# Fitting a helical minibinder to a UPF0033 domain

A binder at this site faces mixed chemistry. A loop bearing methionine, cysteine and proline runs into a helix whose nonpolar side chains lie among lysines and acids. Burying the nonpolar surface pays, but taking water from the nearby charges and backbone groups costs energy unless they find new partners.

The target is a UPF0033 domain-containing protein from Nitrospirota, possibly a single domain of it, and the binder is a 90-residue helical miniprotein. Nothing here has been assayed: all structures and effects on binding are a model's predictions.

Target sequence: MPSPAAPDSESSSKPVTTLDLRGVMCPINYVKTKLKLEMMDEGEILEVWLDAGDPIKNVPQSLRNDGQKVLAEAPADDFFKVTVEKVG

Starting binder sequence: SEDEDDEDLDELEKILKKDLEEEFKDVFEEFEESGNEKKMKKLEKIFKEIIKQIVKFVKEKGVHFEDFLKQNIEQIRDLLEELAEALLEG

In silico complex, binder last:
């Protein structure tokens, strides 16, 4: 455990947190995302997992409308990963 | 007191807040027993934000308010319980 060569420490100056919202319907998925972001410091990164359909259509747009910084929307298996940077 | 927070809520938001407080009375009572006044204030603030976002969605989509609640009540409970646990850990 004394190894200084942890590979993850160099890749980002910002913490990354994952929030799994698969199975969560709108608007509860957006509310959970917003609340998680409010608990985070500016510049921290949240990766959100969303179902296809209404979740991937609505949550990123709602985040952008709320002034949050959506960095990426990427498909995974049967869901989507959305990367958000906490802004203000 | 908590009643002062209601001054910035519209009529539907007030109705929803009352309904959810009654529905999730057990969650709030358990939190009050485990938390402190500072954590209670945080819970109430975030709970109010939950209410505002739900009402915004209901108005934007034109869905029937009570049908939405019945269909989503368990997910709303899960959200509130997760919030309460997070606040007690902090």
């Amino acid at each position: 455990m004394p190894s200084p060569a942890a590979p993850d420490s160099e890749s980002s100056s910002k913490p990354v947190t994952t929030l799994d919202l698969r199975g969560v319907m709108c608007p509860i998925n957006y509310v959970k995302t917003k609340l998680k972001l409010e608990m985070m410091d500016e510049g921290e990164i949240l990766e959100v997992w969303l179902d296809a359909g209404d979740p991937i259509k609505n949550v990123p747009q709602s985040l952008r409308n709320d002034g949050q910084k959506v960095l990426a929307e990427a498909p995974a298996d049967d869901f989507f990963k959305v990367t958000v940077e906490k802004v203000g | 007191s908590e009643d002062e927070d209601d001054e910035d809520l519209d009529e539907l938001e007030k109705i929803l807040k009352k309904d959810l407080e009654e529905e999730f009375k057990d969650v709030f009572e358990e939190f009050e027993e485990s938390g402190n006044e500072k954590k209670m204030k945080k819970l109430e603030k975030i709970f109010k934000e939950i209410i505002k976002q739900i009402v915004k969605f209901v108005k934007e989509k034109g869905v029937h308010f009570e049908d939405f609640l019945k269909q989503n009540i368990e997910q709303i409970r899960d959200l509130l319980e997760e919030l309460a646990e997070a606040l007690l850990e902090g």

The starting design cannot be placed on the target with confidence. All mutations are in the binder, and each mutant is built on and compared with the parent, the best design up to that point.

## The face of the target helix

The first mutant combines K52R and F57Y in helix 2 with L79F in helix 3, and computed binding goes up. A pose now emerges. The binder's Phe79 lies against target Ile28, Val31, Lys32 and Leu35, its Tyr57 rests on target Cys26 and Pro27, and its Arg52 makes no lasting contact. The two rings plausibly anchor the helices on neighbouring nonpolar patches, though their contributions cannot be separated. This mutant becomes the parent.

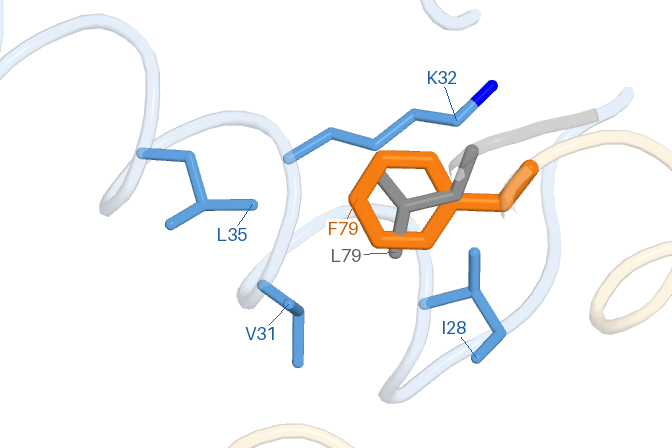
L79F beside target Ile28, Val31, Lys32 and Leu35, with the old side chain gray, the new one orange and target residues blue, as in all the close-ups. The close-ups each come from a single predicted structure, whose polar contacts are dashed; the discussion ignores those that don't recur across predictions.

Together, I50Y, Y57S, F68V and Q75W are predicted to weaken binding severely, and no reliable pose remains. In the parent, Tyr57 and helix 3's Phe68 both cover target Pro27, while Gln75 hydrogen-bonds to the backbone of target Gly23 and Met25. The mutant strips away both rings and adds bulk at positions 50 and 75, so either lost packing or crowding could be responsible.

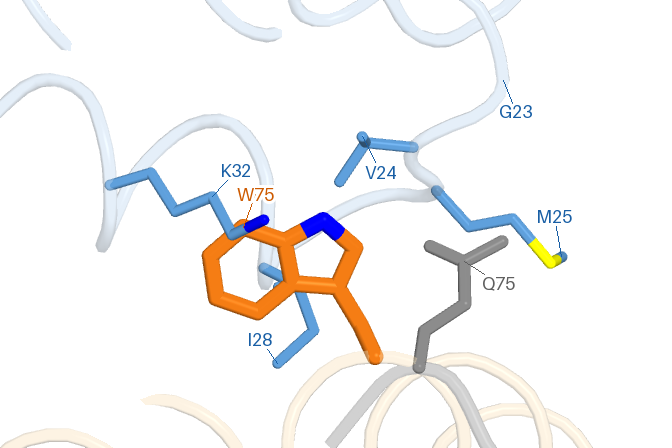
Q75W laid onto the parent's pose, near target Gly23, Val24, Met25, Ile28 and Lys32.

With E49R, N72F and F79Y, computed binding falls steeply and the pose dissolves. The binder's Glu49 in helix 2 had paired with target Lys34, which arginine would tend to repel, and its Asn72 in helix 3 had rested on target Met25. Tyrosine at 79 would bring a hydroxyl into a largely nonpolar patch, another possible penalty.

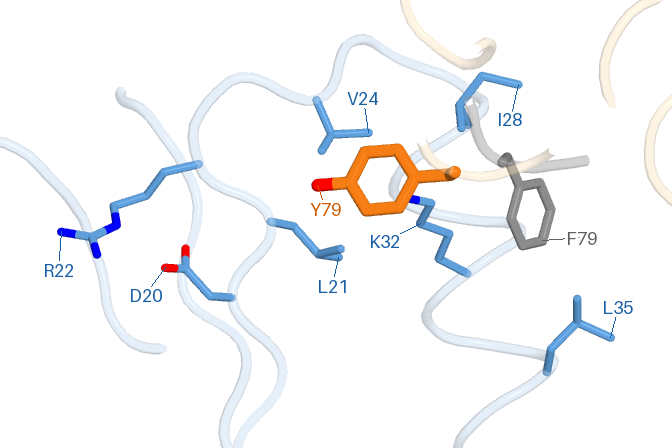
F79Y superimposed on the parent's pose, with target Val24, Ile28, Lys32 and Leu35 among its neighbours.

The combination of E49G, F68R and Q75D is predicted to be strongly deleterious, again leaving no dependable placement. Glycine gives up the salt bridge to target Lys34 and favors a helix poorly. Arginine replaces a ring on target Pro27 with a charge, and aspartate cannot donate hydrogen bonds as glutamine does. Any of these could contribute.

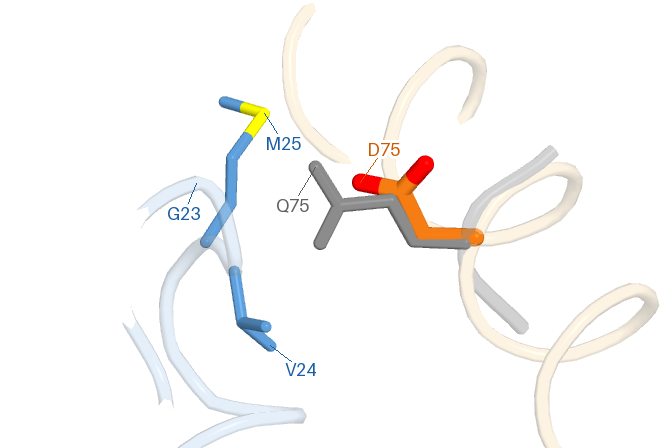
Q75D overlaid on the parent's pose beside target Gly23, Val24 and Met25.

Q71E and F79I, both in helix 3, are predicted to diminish binding. Position 71 only grazes target Met25 either way. The binder's Ile79 keeps target Val31 and Lys32 but no longer reaches Ile28 or Leu35, suggesting that it is too small to span the patch. New packing elsewhere, including on target Met39, comes with the loss of Gln75's hydrogen bond to target Gly23. The parent stands.

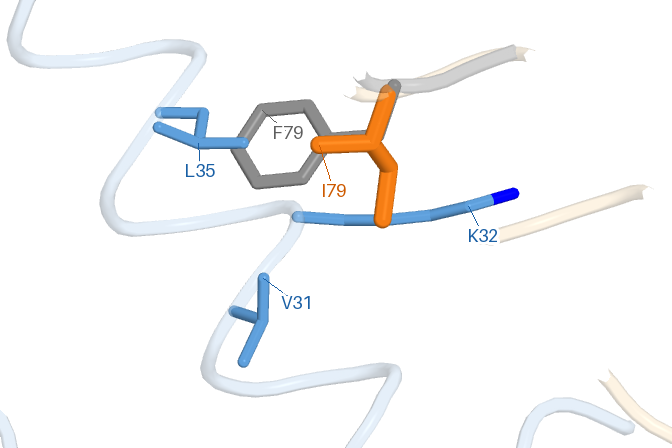
F79I near target Val31, Lys32 and Leu35, with the old binder laid onto the new pose.

## Helix 2 and the charged rim

A mutant carrying E49L and Q53E outperforms the parent in silico. The binder's Leu49 trades the salt bridge with target Lys34 for packing on Val31, and its Glu53 keeps glutamine's contacts with target Tyr30 and Val31 while adding Pro27. Covering nonpolar surface may be worth more here than an ion pair that competes with water. Both mutations are carried forward.

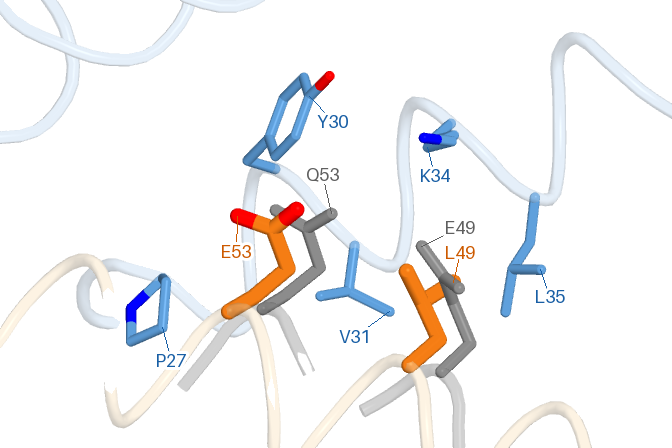
Q53E and E49L facing target Pro27, Tyr30, Val31, Lys34 and Leu35.

Computed binding drops sharply with I50R, Y57K and E82Q, and the pose is lost. In the current parent, Tyr57 hydrogen-bonds to target Asp54 as well as covering Cys26 and Pro27; lysine could pair with the acid but offers no flat face. Arginine at 50 puts a charge where isoleucine brushed target Ile28 and Val31, and glutamine at 82, in helix 3, cannot keep the salt bridge to target Lys32.

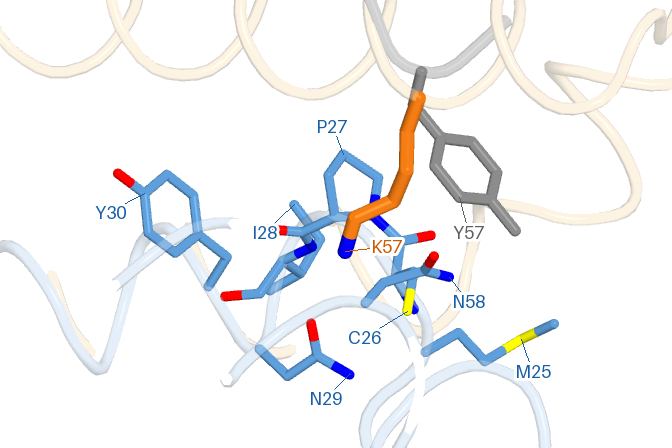
Y57K placed on the parent's pose, near the target stretch from Met25 to Tyr30 and Asn58.

K38R, K42R and E60M in helix 2, with G90Q at the C-terminus, are predicted to boost binding. None of the original residues held a steady contact. Now the binder's Arg42 forms a salt bridge with target Glu38 and its Met60 skims target Asn58, although its Ile76 loses packing on target Ile28. Positions 38 and 90 stay clear. The new ion pair is a plausible explanation, but it is not isolated, and all four mutations pass into the parent.

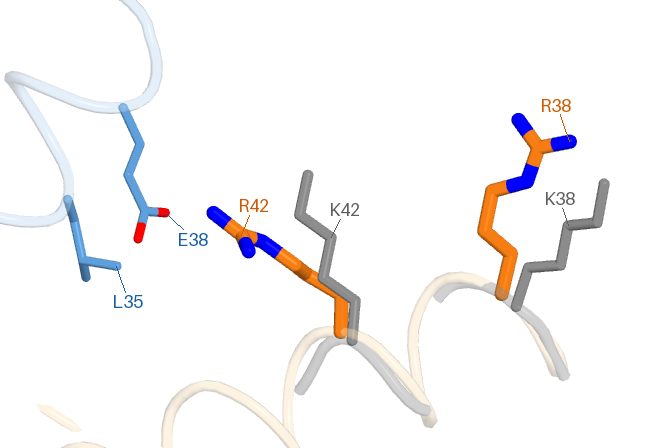
K42R and K38R with target Leu35 and Glu38.

The mutant with R42K, L49M, Y57W and E82Y underperforms in silico. The salt bridges to target Glu38 and Lys32 both disappear, and the binder's Met49 exchanges target Val31 for Leu35 while staying on Lys34. Its Trp57 covers target Cys26, Pro27, Asp54 and Asn58 but lacks tyrosine's hydrogen bond. Broader packing apparently fails to repay the lost polar interactions.

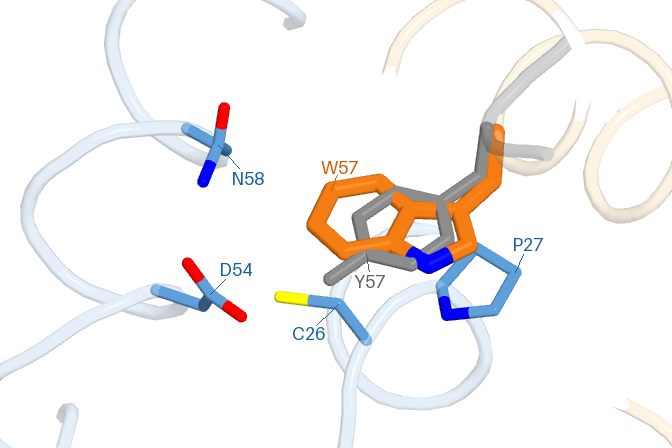
Y57W against target Cys26, Pro27, Asp54 and Asn58.

Pairing L49I with I54Y sends computed binding down. Both positions keep their partners, target Val31 and Lys34 for 49 and Pro27 for 54, but their neighbours shift. The binder's Glu53 leaves Pro27 and pairs with Lys34, coming close to the like charge of target Asp66. Its Phe79 loses target Ile28 as Ile76 regains it, and its Glu82 loses target Lys32. The cost may therefore be indirect.

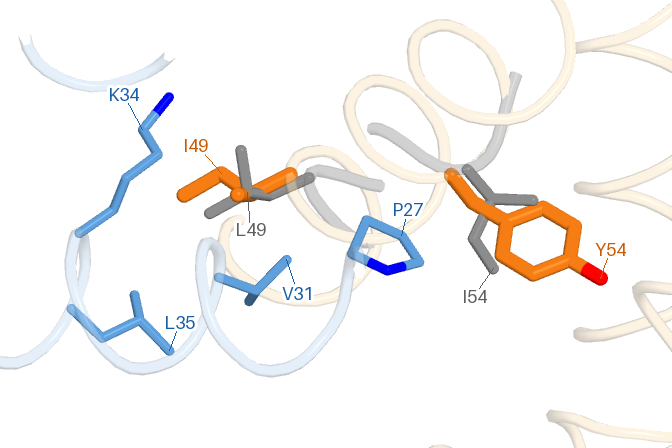
L49I and I54Y alongside target Pro27, Val31, Lys34 and Leu35.

## Around the Met25–Pro27 loop

Y57N, M60T and N72F are predicted to weaken binding greatly, and the binder shifts on the target. Its Asn57 retains only target Pro27, Thr60 makes no steady contact, and Phe72 sits on target Ile28 and Val31 where asparagine had touched Met25. Helix 3 gains packing while Leu49 and Ile54 in helix 2 lose theirs, as though the smaller residue at 57 and larger one at 72 tip the binder over.

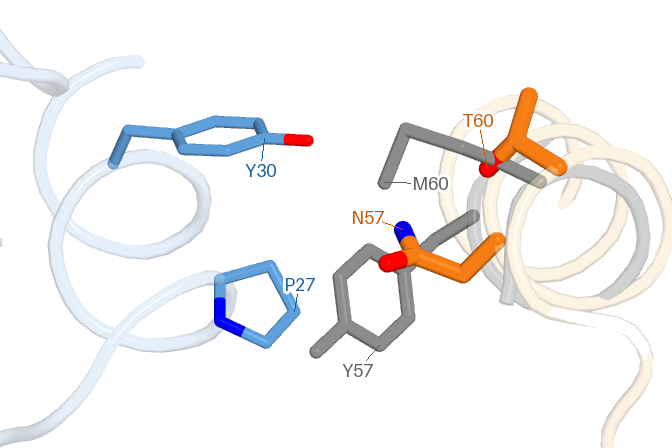
Y57N and M60T near target Pro27 and Tyr30, with the old binder superimposed on the new pose.

A large loss of computed binding follows I46L, Y57N, K61M and F68K, with no trustworthy pose. The change at 46, which packs on target Leu35, is conservative. The others remove the binder's Tyr57 hydrogen bond and Lys61 salt bridge to target Asp54, along with both rings on target Pro27, probably leaving the loop poorly held.

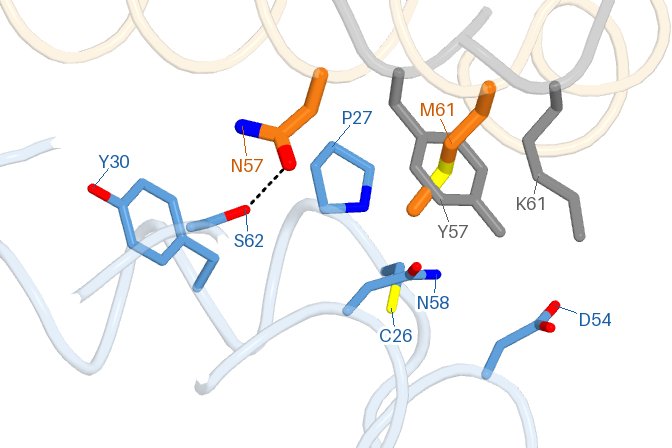
Y57N and K61M with target Cys26, Pro27, Tyr30, Asp54, Asn58 and Ser62.

E7L, I50L and F68Y are together predicted to be beneficial. The binder's Leu7, in the N-terminal loop, stays off the target, and Leu50 brushes target Ile28 and Val31 as isoleucine did. Its Tyr68 gives up packing on target Met25 but stays on Pro27 and hydrogen-bonds to the Cys26 backbone, while Lys61 adds packing on target Asp54. Satisfying a backbone group without sacrificing the ring is the likeliest benefit. This is the new parent.

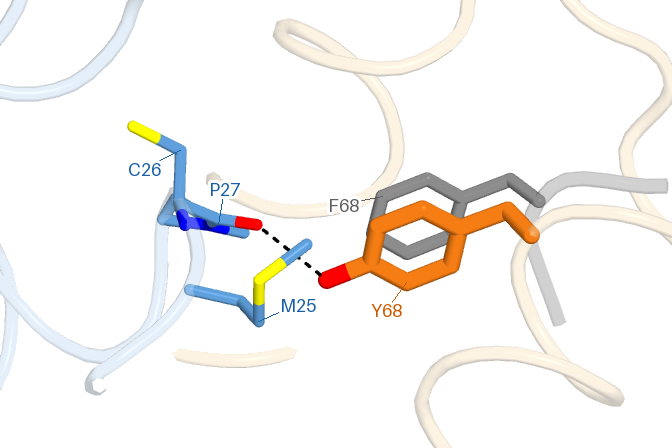
F68Y beside target Met25, Cys26 and Pro27.

The set M60I, K61N, N72A and E82S is predicted to be neutral, so the parent is kept. Salt bridges to target Asp54 and Lys32 vanish, as does the light touch on Asn58. The binder's Ala72 still meets target Met25, now joined by Tyr68 and Gln71. Either the ion pairs add little or the extra packing offsets their loss.

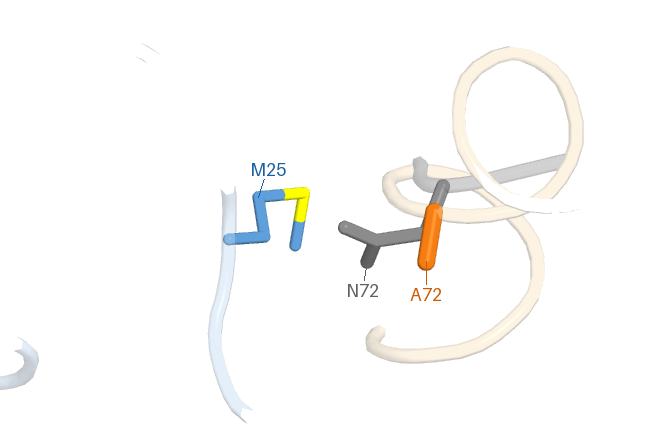
N72A next to target Met25.

E53Y with E82Q is predicted to diminish binding. The binder's Tyr53 keeps target Pro27, Tyr30 and Val31 and adds a hydrogen bond to Asp66, while Gln82 loses the salt bridge and only grazes target Lys32. Since that bridge was just lost without net harm, the contacts do not readily explain the decline.

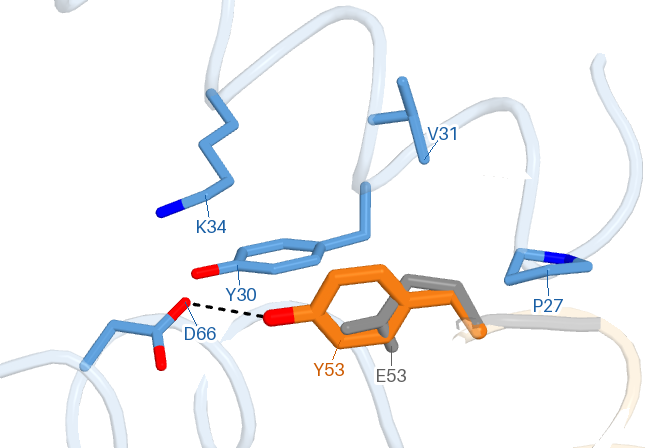
E53Y among target Pro27, Tyr30, Val31, Lys34 and Asp66.

## Helix 3 and its surroundings

Computed binding is essentially unchanged by E4D, L9F and Q75A, which are not retained. Positions 4 and 9, in the N-terminal loop and helix 1, lie off the interface. The binder's Ala75 abandons the hydrogen bonds to the backbone of target Gly23 and Met25 and merely brushes Ile28. Those bonds thus seem dispensable; the earlier tryptophan and aspartate, if they did harm, more likely did so through bulk or charge.

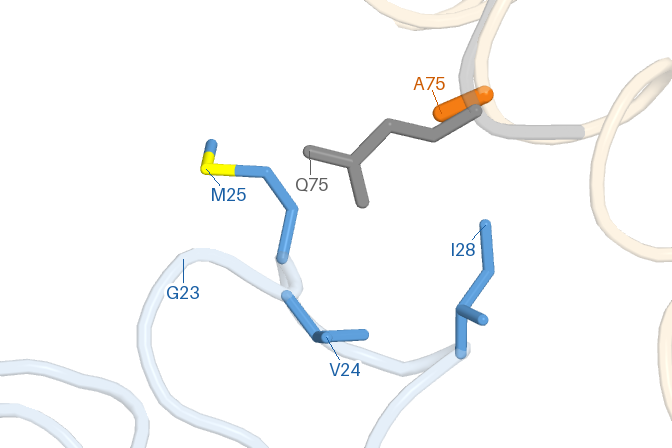
Q75A near target Gly23, Val24, Met25 and Ile28.

D3P, F31I and I76V are predicted to be neutral, and the parent stays. Binder positions 3 and 31, in the N-terminal loop and helix 1, have no steady target partner, and Val76 skims target Ile28 just as isoleucine does. The binder's Lys61 loses its packing on target Asp54 at no evident cost.

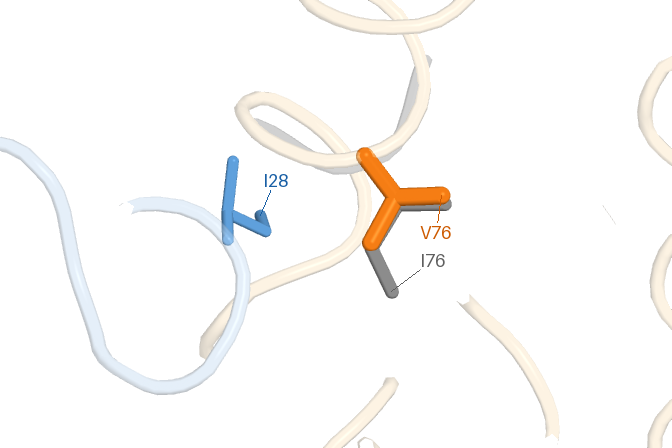
I76V beside target Ile28.

The mutant bearing E53L, Y57F, K61N and Y68W underperforms badly in silico. The binder's Leu53 loses target Val31, Phe57 loses Pro27 and the hydrogen bond to Asp54, and Asn61 lets go of Asp54 too. Its Trp68 stays on Pro27 without bonding to the Cys26 backbone. K61N appeared earlier in a neutral mutant, so suspicion falls on the other changes, including the two missing hydroxyls, or on leaving target Asp54 with neither partner.

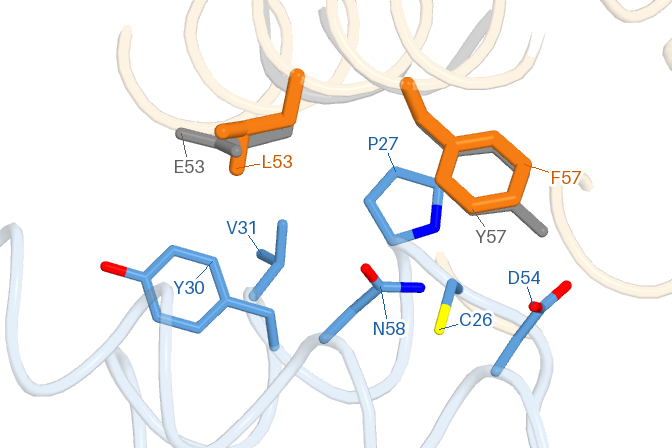
E53L and Y57F with target Cys26, Pro27, Tyr30, Val31, Asp54 and Asn58.

## What the target asks of a binder

The best design is the parent that gained E7L, I50L and F68Y, on top of K52R, F57Y, L79F, E49L, Q53E, K38R, K42R, E60M and G90Q. It is predicted to bind far better than the start, with a confidently modelled interface.

Final binder sequence: SEDEDDLDLDELEKILKKDLEEEFKDVFEEFEESGNERKMKRLEKIFKLLIREIVKYVKMKGVHFEDYLKQNIEQIRDFLEELAEALLEQ

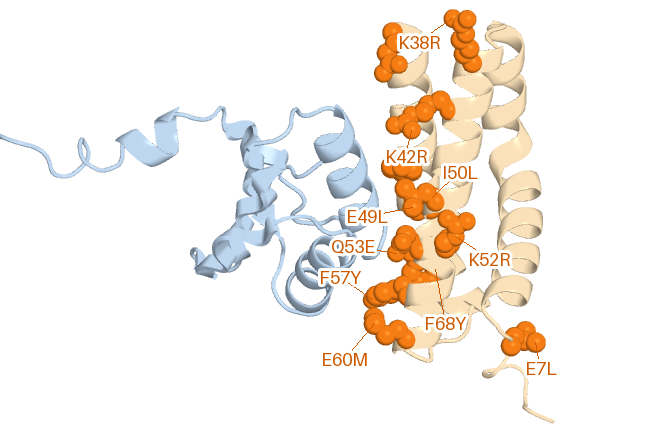
The final complex, with the target pale blue, the binder pale orange and side chains that differ from the start as orange spheres.

The predictions favor an aromatic core, although no mutation was tried alone. Phenylalanine at binder position 79 spans target Ile28, Val31, Lys32 and Leu35. Tyrosines at 57 and 68 cover target Pro27 while hydrogen-bonding to Asp54 and the Cys26 backbone, respectively. Around them, the favored binder residues are aliphatic at 46, 49, 50 and 54, with glutamate at 53 lying across target Pro27, Tyr30 and Val31.

At the rim, the binder's Arg42 pairs with target Glu38 and seems worth keeping. Its Lys61 and Glu82 salt bridges and Gln75 hydrogen bonds look more negotiable, and alanine is tolerated at 72 and 75. The predictions argue against small or charged replacements for the rings at 57 and 68, isoleucine or tyrosine at 79, and bulky aromatics at 50, 53, 54, 72 or 75.